Side-chain changes in a nanobody against a DUF86 protein

The target is a DUF86 domain-containing protein from Cruoricaptor ignavus. Its site is a mostly helical surface with a few loop residues.

Target sequence: MKPEDEARLQHILDSADKILEIYSEVDFRKFSEDWRSQDLMIRHFEIIGEAAKHLSEELRNEYDDVEWRAVMGMRNLLIHQYFEVDVATVWNTVSWDLKPFKQKIEGILAKENKA

Starting nanobody (VHH): QVQLVESGGGSVQAGGSLRLSCAASGNLSSSYVVGWFRQAPGKEREGVAALKTKEGSTYYADSVKGRFTVSLDNAKNTVYLQMNSLKPEDTALYYCAAQLEPIWGAGFLPRAYDYWGQGTQVTVSA

The two are predicted to dock like this:
């Protein structure tokens, strides 16, 4: 695995962990009332999407069980909703998409470290 | 094109069980998510249960966790909703729906689902 890819995968995990920390500290009702938590989650989702775009095509092709296109495309979802945050969308992304994705990224790093 | 047809709705007393079925004309396993929504009179359509077809992960609304189970039978091209410990609050028109392509953040957003059934009525009396 290229050193740049390993570094980007680690940056993805770091941002995912920050999102999950926020998610564990509030419920949806509190989250929907807290623009700071909303902005922090959105920022880290954007970081994850951007890092995924810069992963090598070789890595993405090798681990094609990961929904790379959807991950890279979530910035477009956020941009498409100009000037308004869909709070339910941000919240649901954590449980539906981020948690399974984090497990897959951890699996990639574990497999590459054993090689 | 995918056509979805629900069945198994009906009337039941509180505490009872029902199993909904959703038969598809197209291959459900090629969809990203299949799931169930419901709409009570005067209320917005809400997500109930969903399943990612590739990995089998399941998701539930908080109001039904522990009581409802979603499953997919690929051989029969049918998605099921097992509803146990039914409450009057579960009374609604239940819809089967399919999301074709992965969209992060979609969750239970109805606009992310490409195909819908016509619905099957579930009525739970006290």
């Amino acid at each position: 695995m290229k050193p740049e890819d390993e570094a980007r995968l680690q940056h993805i995990l770091d941002s995912a962990d920050k999102i999950l920390e926020i998610y564990s500290e509030v419920d949806f009702r509190k989250f929907s009332e807290d623009w700071r938590s909303q902005d922090l989650m959105i920022r880290h989702f954007e970081i994850i999407g951007e890092a995924a775009k810069h992963l090598s095509e070789e890595l993405r092709n090798e681990y094609d069980d990961v929904e790379w296109r959807a991950v890279m495309g979530m910035r477009n979802l956020l941009i498409h909703q100009y000037f308004e945050v869909d709070v339910a969308t941000v919240w649901n992304t954590v449980s539906w998409d981020l948690k399974p994705f984090k497990q897959k990224i951890e699996g990639i790093l574990a497999k590459e470290n054993k090689a | 094109q995918v056509q979805l047809v629900e069945s198994g709705g009906g009337s039941v007393q509180a505490g009872g069980s029902l199993r909904l079925s959703c038969a598809a004309s197209g291959n459900l396993s090629s969809s990203y998510v299949v799931g169930w929504f419901r709409q009570a009179p005067g209320k917005e359509r809400e997500g109930v249960a969903a399943l990612k077809t590739k990995e089998g992960s399941t998701y539930y609304a908080d109001s039904v966790k522990g009581r409802f189970t979603v499953s997919l039978d690929n051989a029969k091209n049918t998605v099921y909703l097992q509803m146990n410990s039914l409450k009057p609050e579960d009374t609604a028109l239940y819809y089967c729906a399919a999301q074709l392509e992965p969209i992060w953040g979609a969750g239970f957003l109805p606009r992310a689902y490409d195909y819908w059934g016509q619905g099957t009525q579930v009525t739970v009396s006290a």

Numbering is sequential along each chain, with no antibody scheme, and residues belong to the nanobody unless marked as the target's. All structures and outcomes here are model predictions, untested by experiment.

At the start, W104 in CDR3 sits among target F45, A70, V71, M74, T93, D97, L98 and F101, while residues from all three CDRs surround target W96. Each variant is made from and compared with the baseline, the best design so far.

1. What does A50P/G105A/R111F do to the starting design? Prediction: The modelled interface improves, and this becomes the baseline. In CDR3, F111 lies against target L77 and E84, whereas arginine only grazed the surface. A105 trades backbone hydrogen bonds to target T93 and D97 for contact with target M74, and position 50 in CDR2 stays against target W96. Added nonpolar contact may help, but no change can be credited alone.

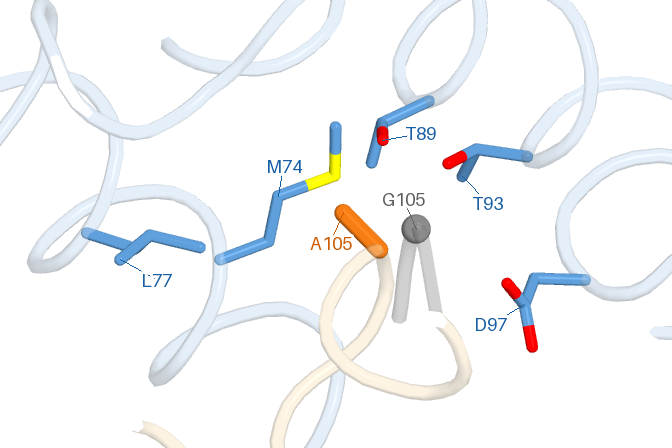
G105A near target M74, T93 and D97, with the old side chain gray, the new one orange and target residues blue. In every panel, a dashed line is a polar contact in that particular model; the description keeps to bonds found in a majority of the models.

2. How does P50A/W104F compare? Prediction: It ranks worse. The smaller ring at 104 no longer reaches target F45, T93 or L98 and cannot hydrogen-bond to target E67, while A50 loses contact with target W96. An underfilled pocket is a plausible cause.

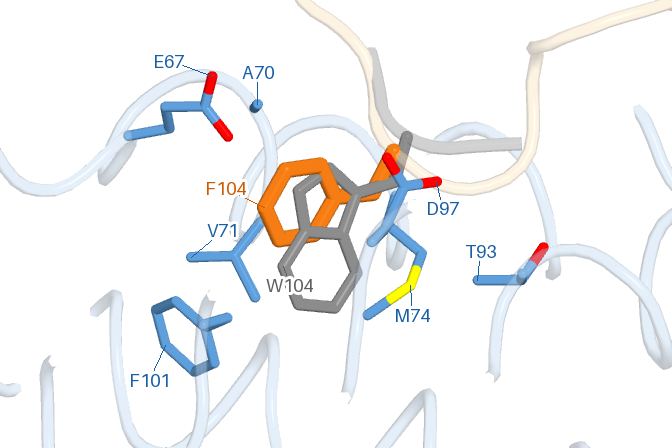
W104F among target E67, V71, M74 and F101.

3. What follows from I103W in CDR3? Prediction: Predicted binding is greatly reduced. Isoleucine rests on target G73 and L77, but the tryptophan variant cannot be placed reliably. The large ring may not fit against this helix.

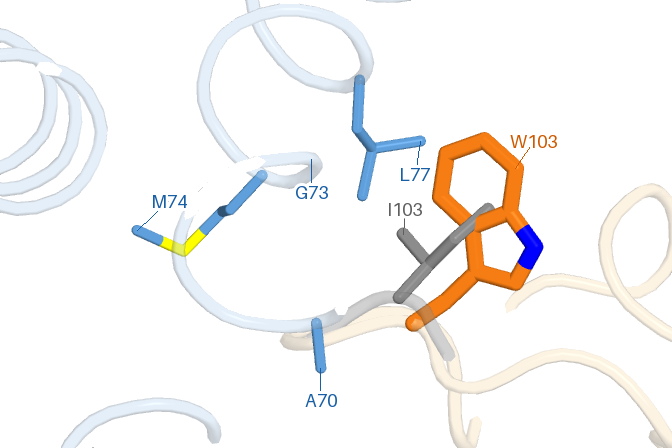
I103W beside target A70, G73, M74 and L77.

4. Where does I103N/F111L rank? Prediction: It ranks far worse. N103 hydrogen-bonds to the backbone of target G73 but leaves target L77, and L111 keeps neither of phenylalanine's contacts. Although L109 now meets target L77, the lost hydrophobic packing probably outweighs the gains.

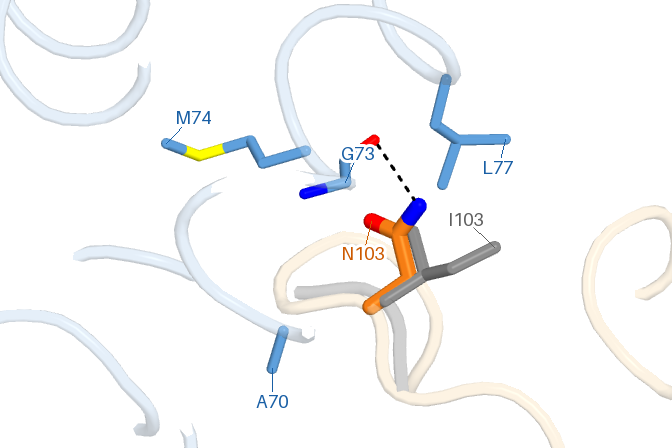
I103N with target G73, M74 and L77.

5. What is the effect of Y59L/W104R? Prediction: The modelled interface deteriorates sharply. With no reliable placement, the new contacts are unknown. The changes remove a CDR2 tyrosine that touched target N92 and W96 and substitute a charged side chain for the ring in a largely nonpolar pocket. Either could be costly.

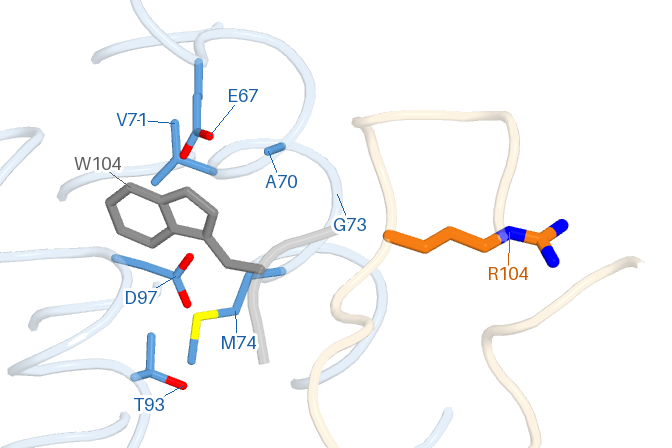
W104R near target E67, M74 and D97, with the variant laid onto the earlier design's pose.

6. How does Y59E/I103V fare? Prediction: Predicted binding is much reduced. E59 still touches target W96 but loses tyrosine's packing and hydrogen bond with target N92. The shorter V103 keeps target L77 and gives up target G73. K52 and W104 also lose their bonds to target E67, so several losses may add up.

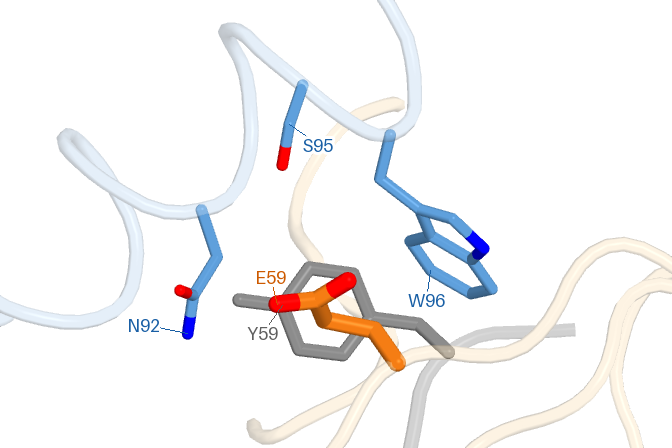
Y59E beside target N92, S95 and W96.

7. What happens with S31T/A105G? Prediction: The variant ranks better, and both changes carry forward. Restored G105 gives up contact with target M74 and regains a backbone hydrogen bond to target D97. Position 31 in CDR1 has no stable contact either way, so glycine's close backbone approach is the likelier explanation, though it is not isolated.

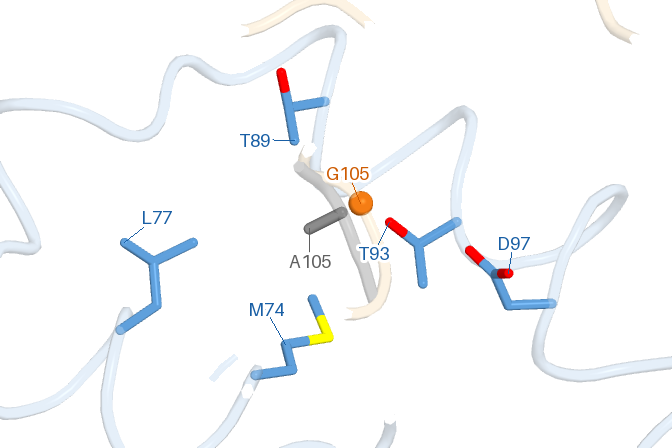
A105G near target M74, T93 and D97.

8. What does reverting two positions, P50A/F111R, do? Prediction: The modelled interface deteriorates greatly. A50 still meets target W96, but R111 only brushes target L77 and Q81, where phenylalanine lay against target L77 and E84. This suggests the ring matters, although K52 also loses its salt bridge to target E67.

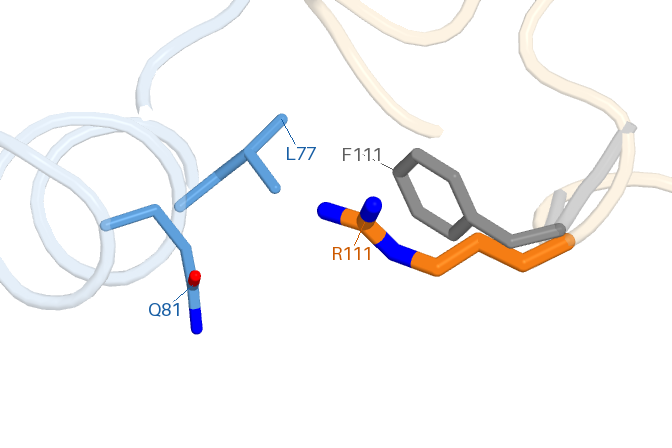
F111R near target L77 and Q81, with the old binder laid onto the new pose.

9. How does L109F in CDR3 affect the design? Prediction: It ranks far worse. Leucine only skims the target, whereas phenylalanine settles on target T89, and F111 loses contact with target E84. The added bulk may disturb that neighbour, but the contacts hardly explain so large a drop.

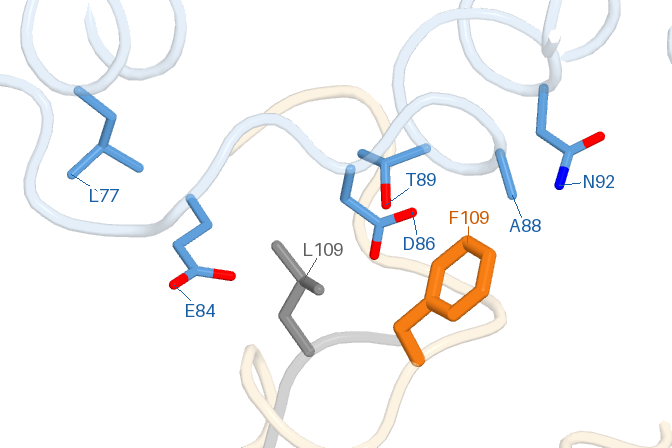
L109F among target L77, E84 and T89.

10. What comes of Y32K/P102V/W104V? Prediction: Predicted binding is sharply reduced. No trustworthy arrangement of the complex emerges. In the baseline, Y32 in CDR1 hydrogen-bonds to target E67, P102 rests on target R69 and A70, and W104 fills the pocket. Valine is probably too small to replace tryptophan, but any of the changes could contribute.

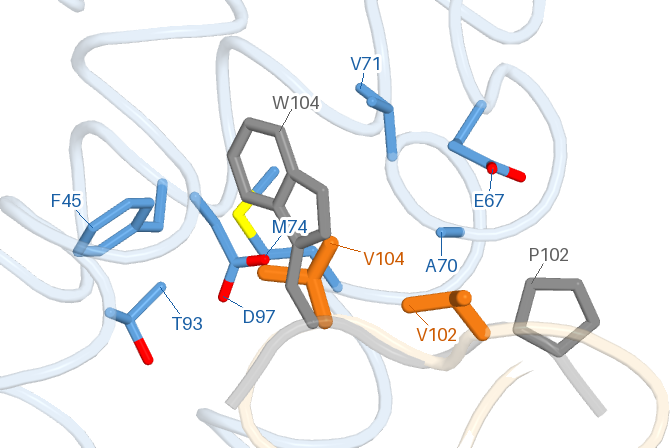
W104V and P102V with target F45, E67, A70 and M74.

11. How does Y32R/T58R/L109V compare? Prediction: It ranks far worse. R32 forms a salt bridge with target E67, but tyrosine's packing disappears, as do the bonds from K52 and W104 to that glutamate. R58 in CDR2 finds no lasting partner, and V109 touches target E84. The new charge pair may simply displace existing interactions.

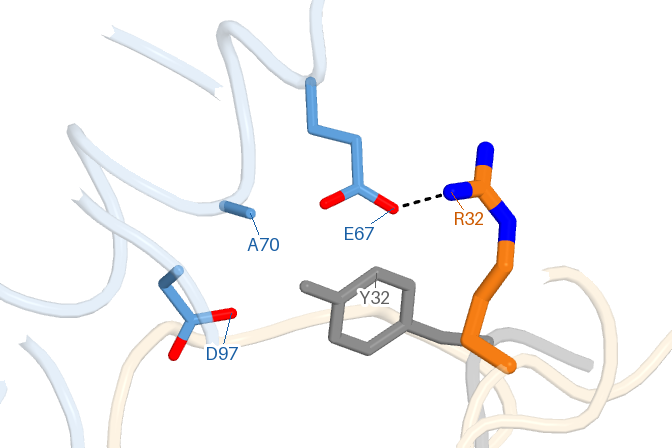
Y32R with target E67, A70 and D97.

12. What results from P50A/S57P/G107R? Prediction: Predicted binding is essentially unchanged, and the baseline stays. R107 in CDR3 adds a salt bridge to target D97 where glycine only grazed target W96. Meanwhile A50, P57 and K52 lose touch with that tryptophan, so gain and loss may cancel.

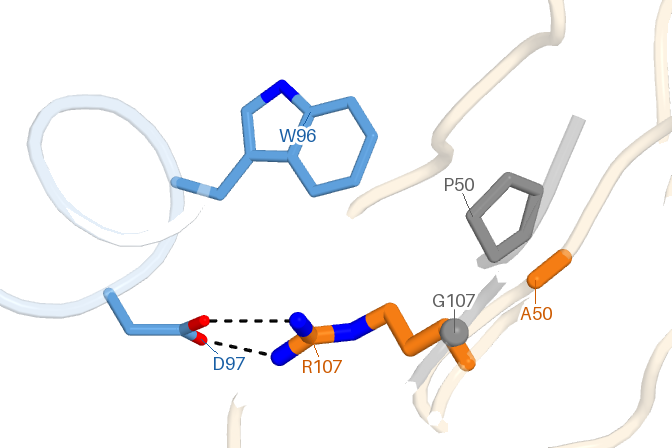
G107R and P50A beside target W96 and D97.

13. What does W104Y do alone? Prediction: The modelled interface deteriorates severely. Tyrosine keeps the hydrogen bonds to target E67 and the backbone of target A70, yet, like phenylalanine, misses target F45, T93 and L98. The pocket therefore seems to need the full size of the indole ring.

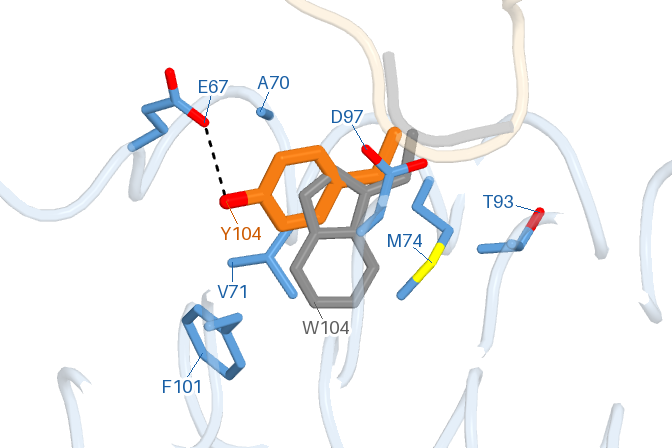
W104Y among target E67, A70, M74 and F101.

14. How does I103L fare? Prediction: It ranks about the same and is not kept. Leucine covers target G73 and L77 just as isoleucine does, suggesting that size and hydrophobicity matter more here than branching.

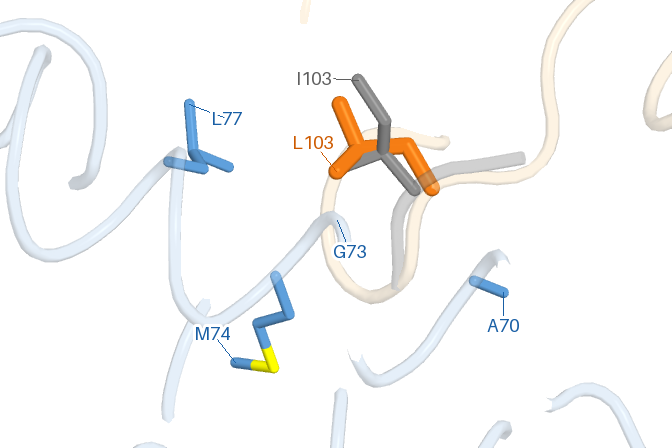
I103L next to target G73 and L77.

15. What is the outcome of K54R/S57F/G107W? Prediction: Predicted binding is reduced. All three positions start with only marginal contact. R54 hydrogen-bonds to the backbone of target D64, F57 finds no partner, and W107 lies on target W96 and D97, bonding to the latter. However, P50 and K52 leave target W96, and Y59 loses its bond to target N92. The new rings may crowd out CDR2.

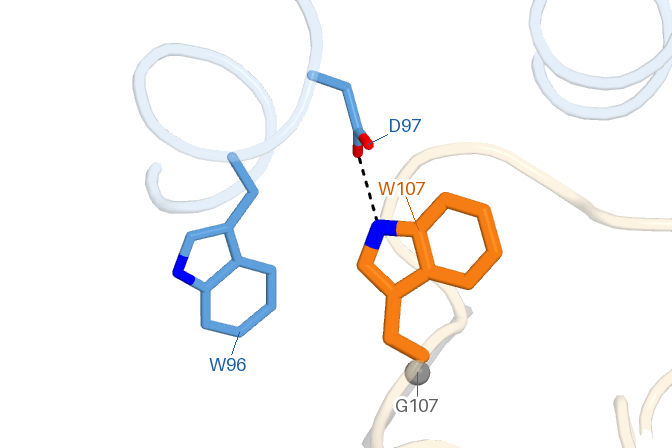
G107W beside target W96 and D97.

16. What follows from Q99L at the start of CDR3? Prediction: The modelled interface improves greatly, giving a new baseline. Neither side chain makes stable contact with the target. Elsewhere, V33 and S57 engage target W96 and F108 meets target T89, while G105 loses its bond to target D97. Leucine may support a favorable loop shape, but direct contacts do not explain the gain.

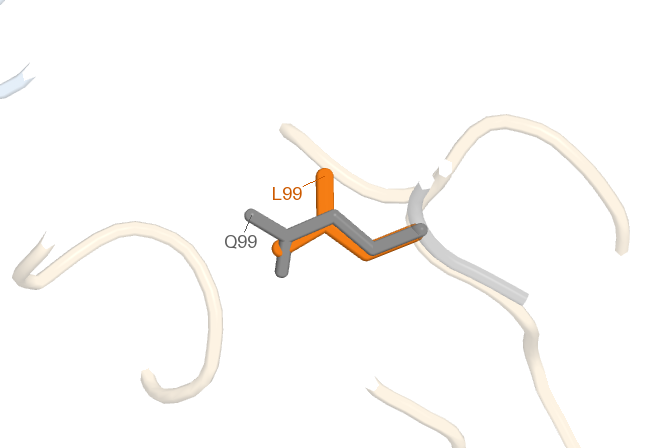
Q99L, with no target residue close enough to be drawn.

17. Where does V33W/G105T rank? Prediction: It ranks far worse. T105 touches target M74, T89 and T93, where glycine made little contact. However, W33 in CDR1 loses valine's contact with target W96, as do P50, K52 and S57. Extra bulk at either position may shift the loops away from that ring.

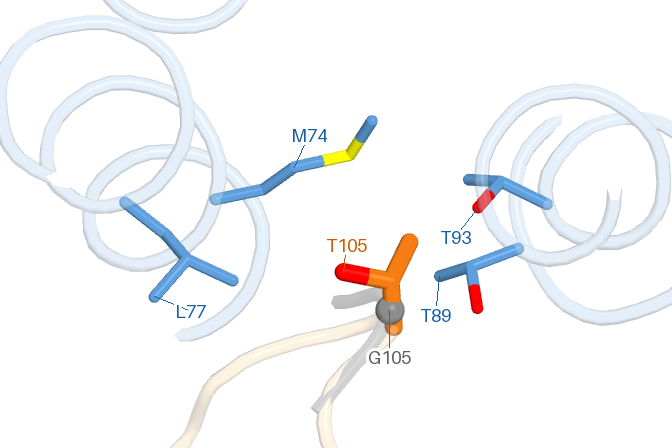
G105T near target M74, T89 and T93.

The best design overall is variant 16, which carries S31T/A50P/Q99L/R111F. It ranks far better than the start, and its interface is modelled with confidence.

Final sequence: QVQLVESGGGSVQAGGSLRLSCAASGNLSSTYVVGWFRQAPGKEREGVAPLKTKEGSTYYADSVKGRFTVSLDNAKNTVYLQMNSLKPEDTALYYCAALLEPIWGAGFLPFAYDYWGQGTQVTVSA

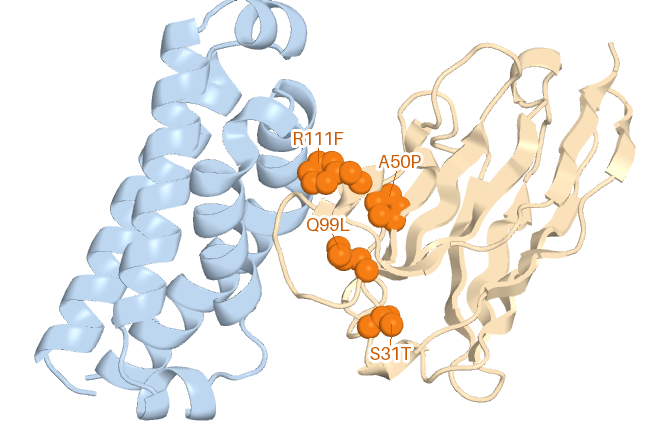
The whole final complex, with the target pale blue, the binder pale orange and side chains that differ from the start as orange spheres.

The predictions favor a binder anchored by tryptophan at 104, filling the pocket lined by target F45, V71, M74, L98 and F101. Beside it, they favor isoleucine or leucine at 103 against target G73 and L77, and leucine at 99 away from the interface. Phenylalanine at 111 near target E84 and glycine at 105 also appear preferred, though that evidence comes from combined changes.

The best model surrounds target W96 with compact side chains at 33, 50 and 57 and the aromatic Y59 and F108. Y32 hydrogen-bonds to target E67, Y59 does so to target N92, and K52 pairs with target E67 and D97. The predictions argue against smaller or charged residues at 104, large rings at 103 or 109, and new contacts gained at the expense of those around target W96 and E67.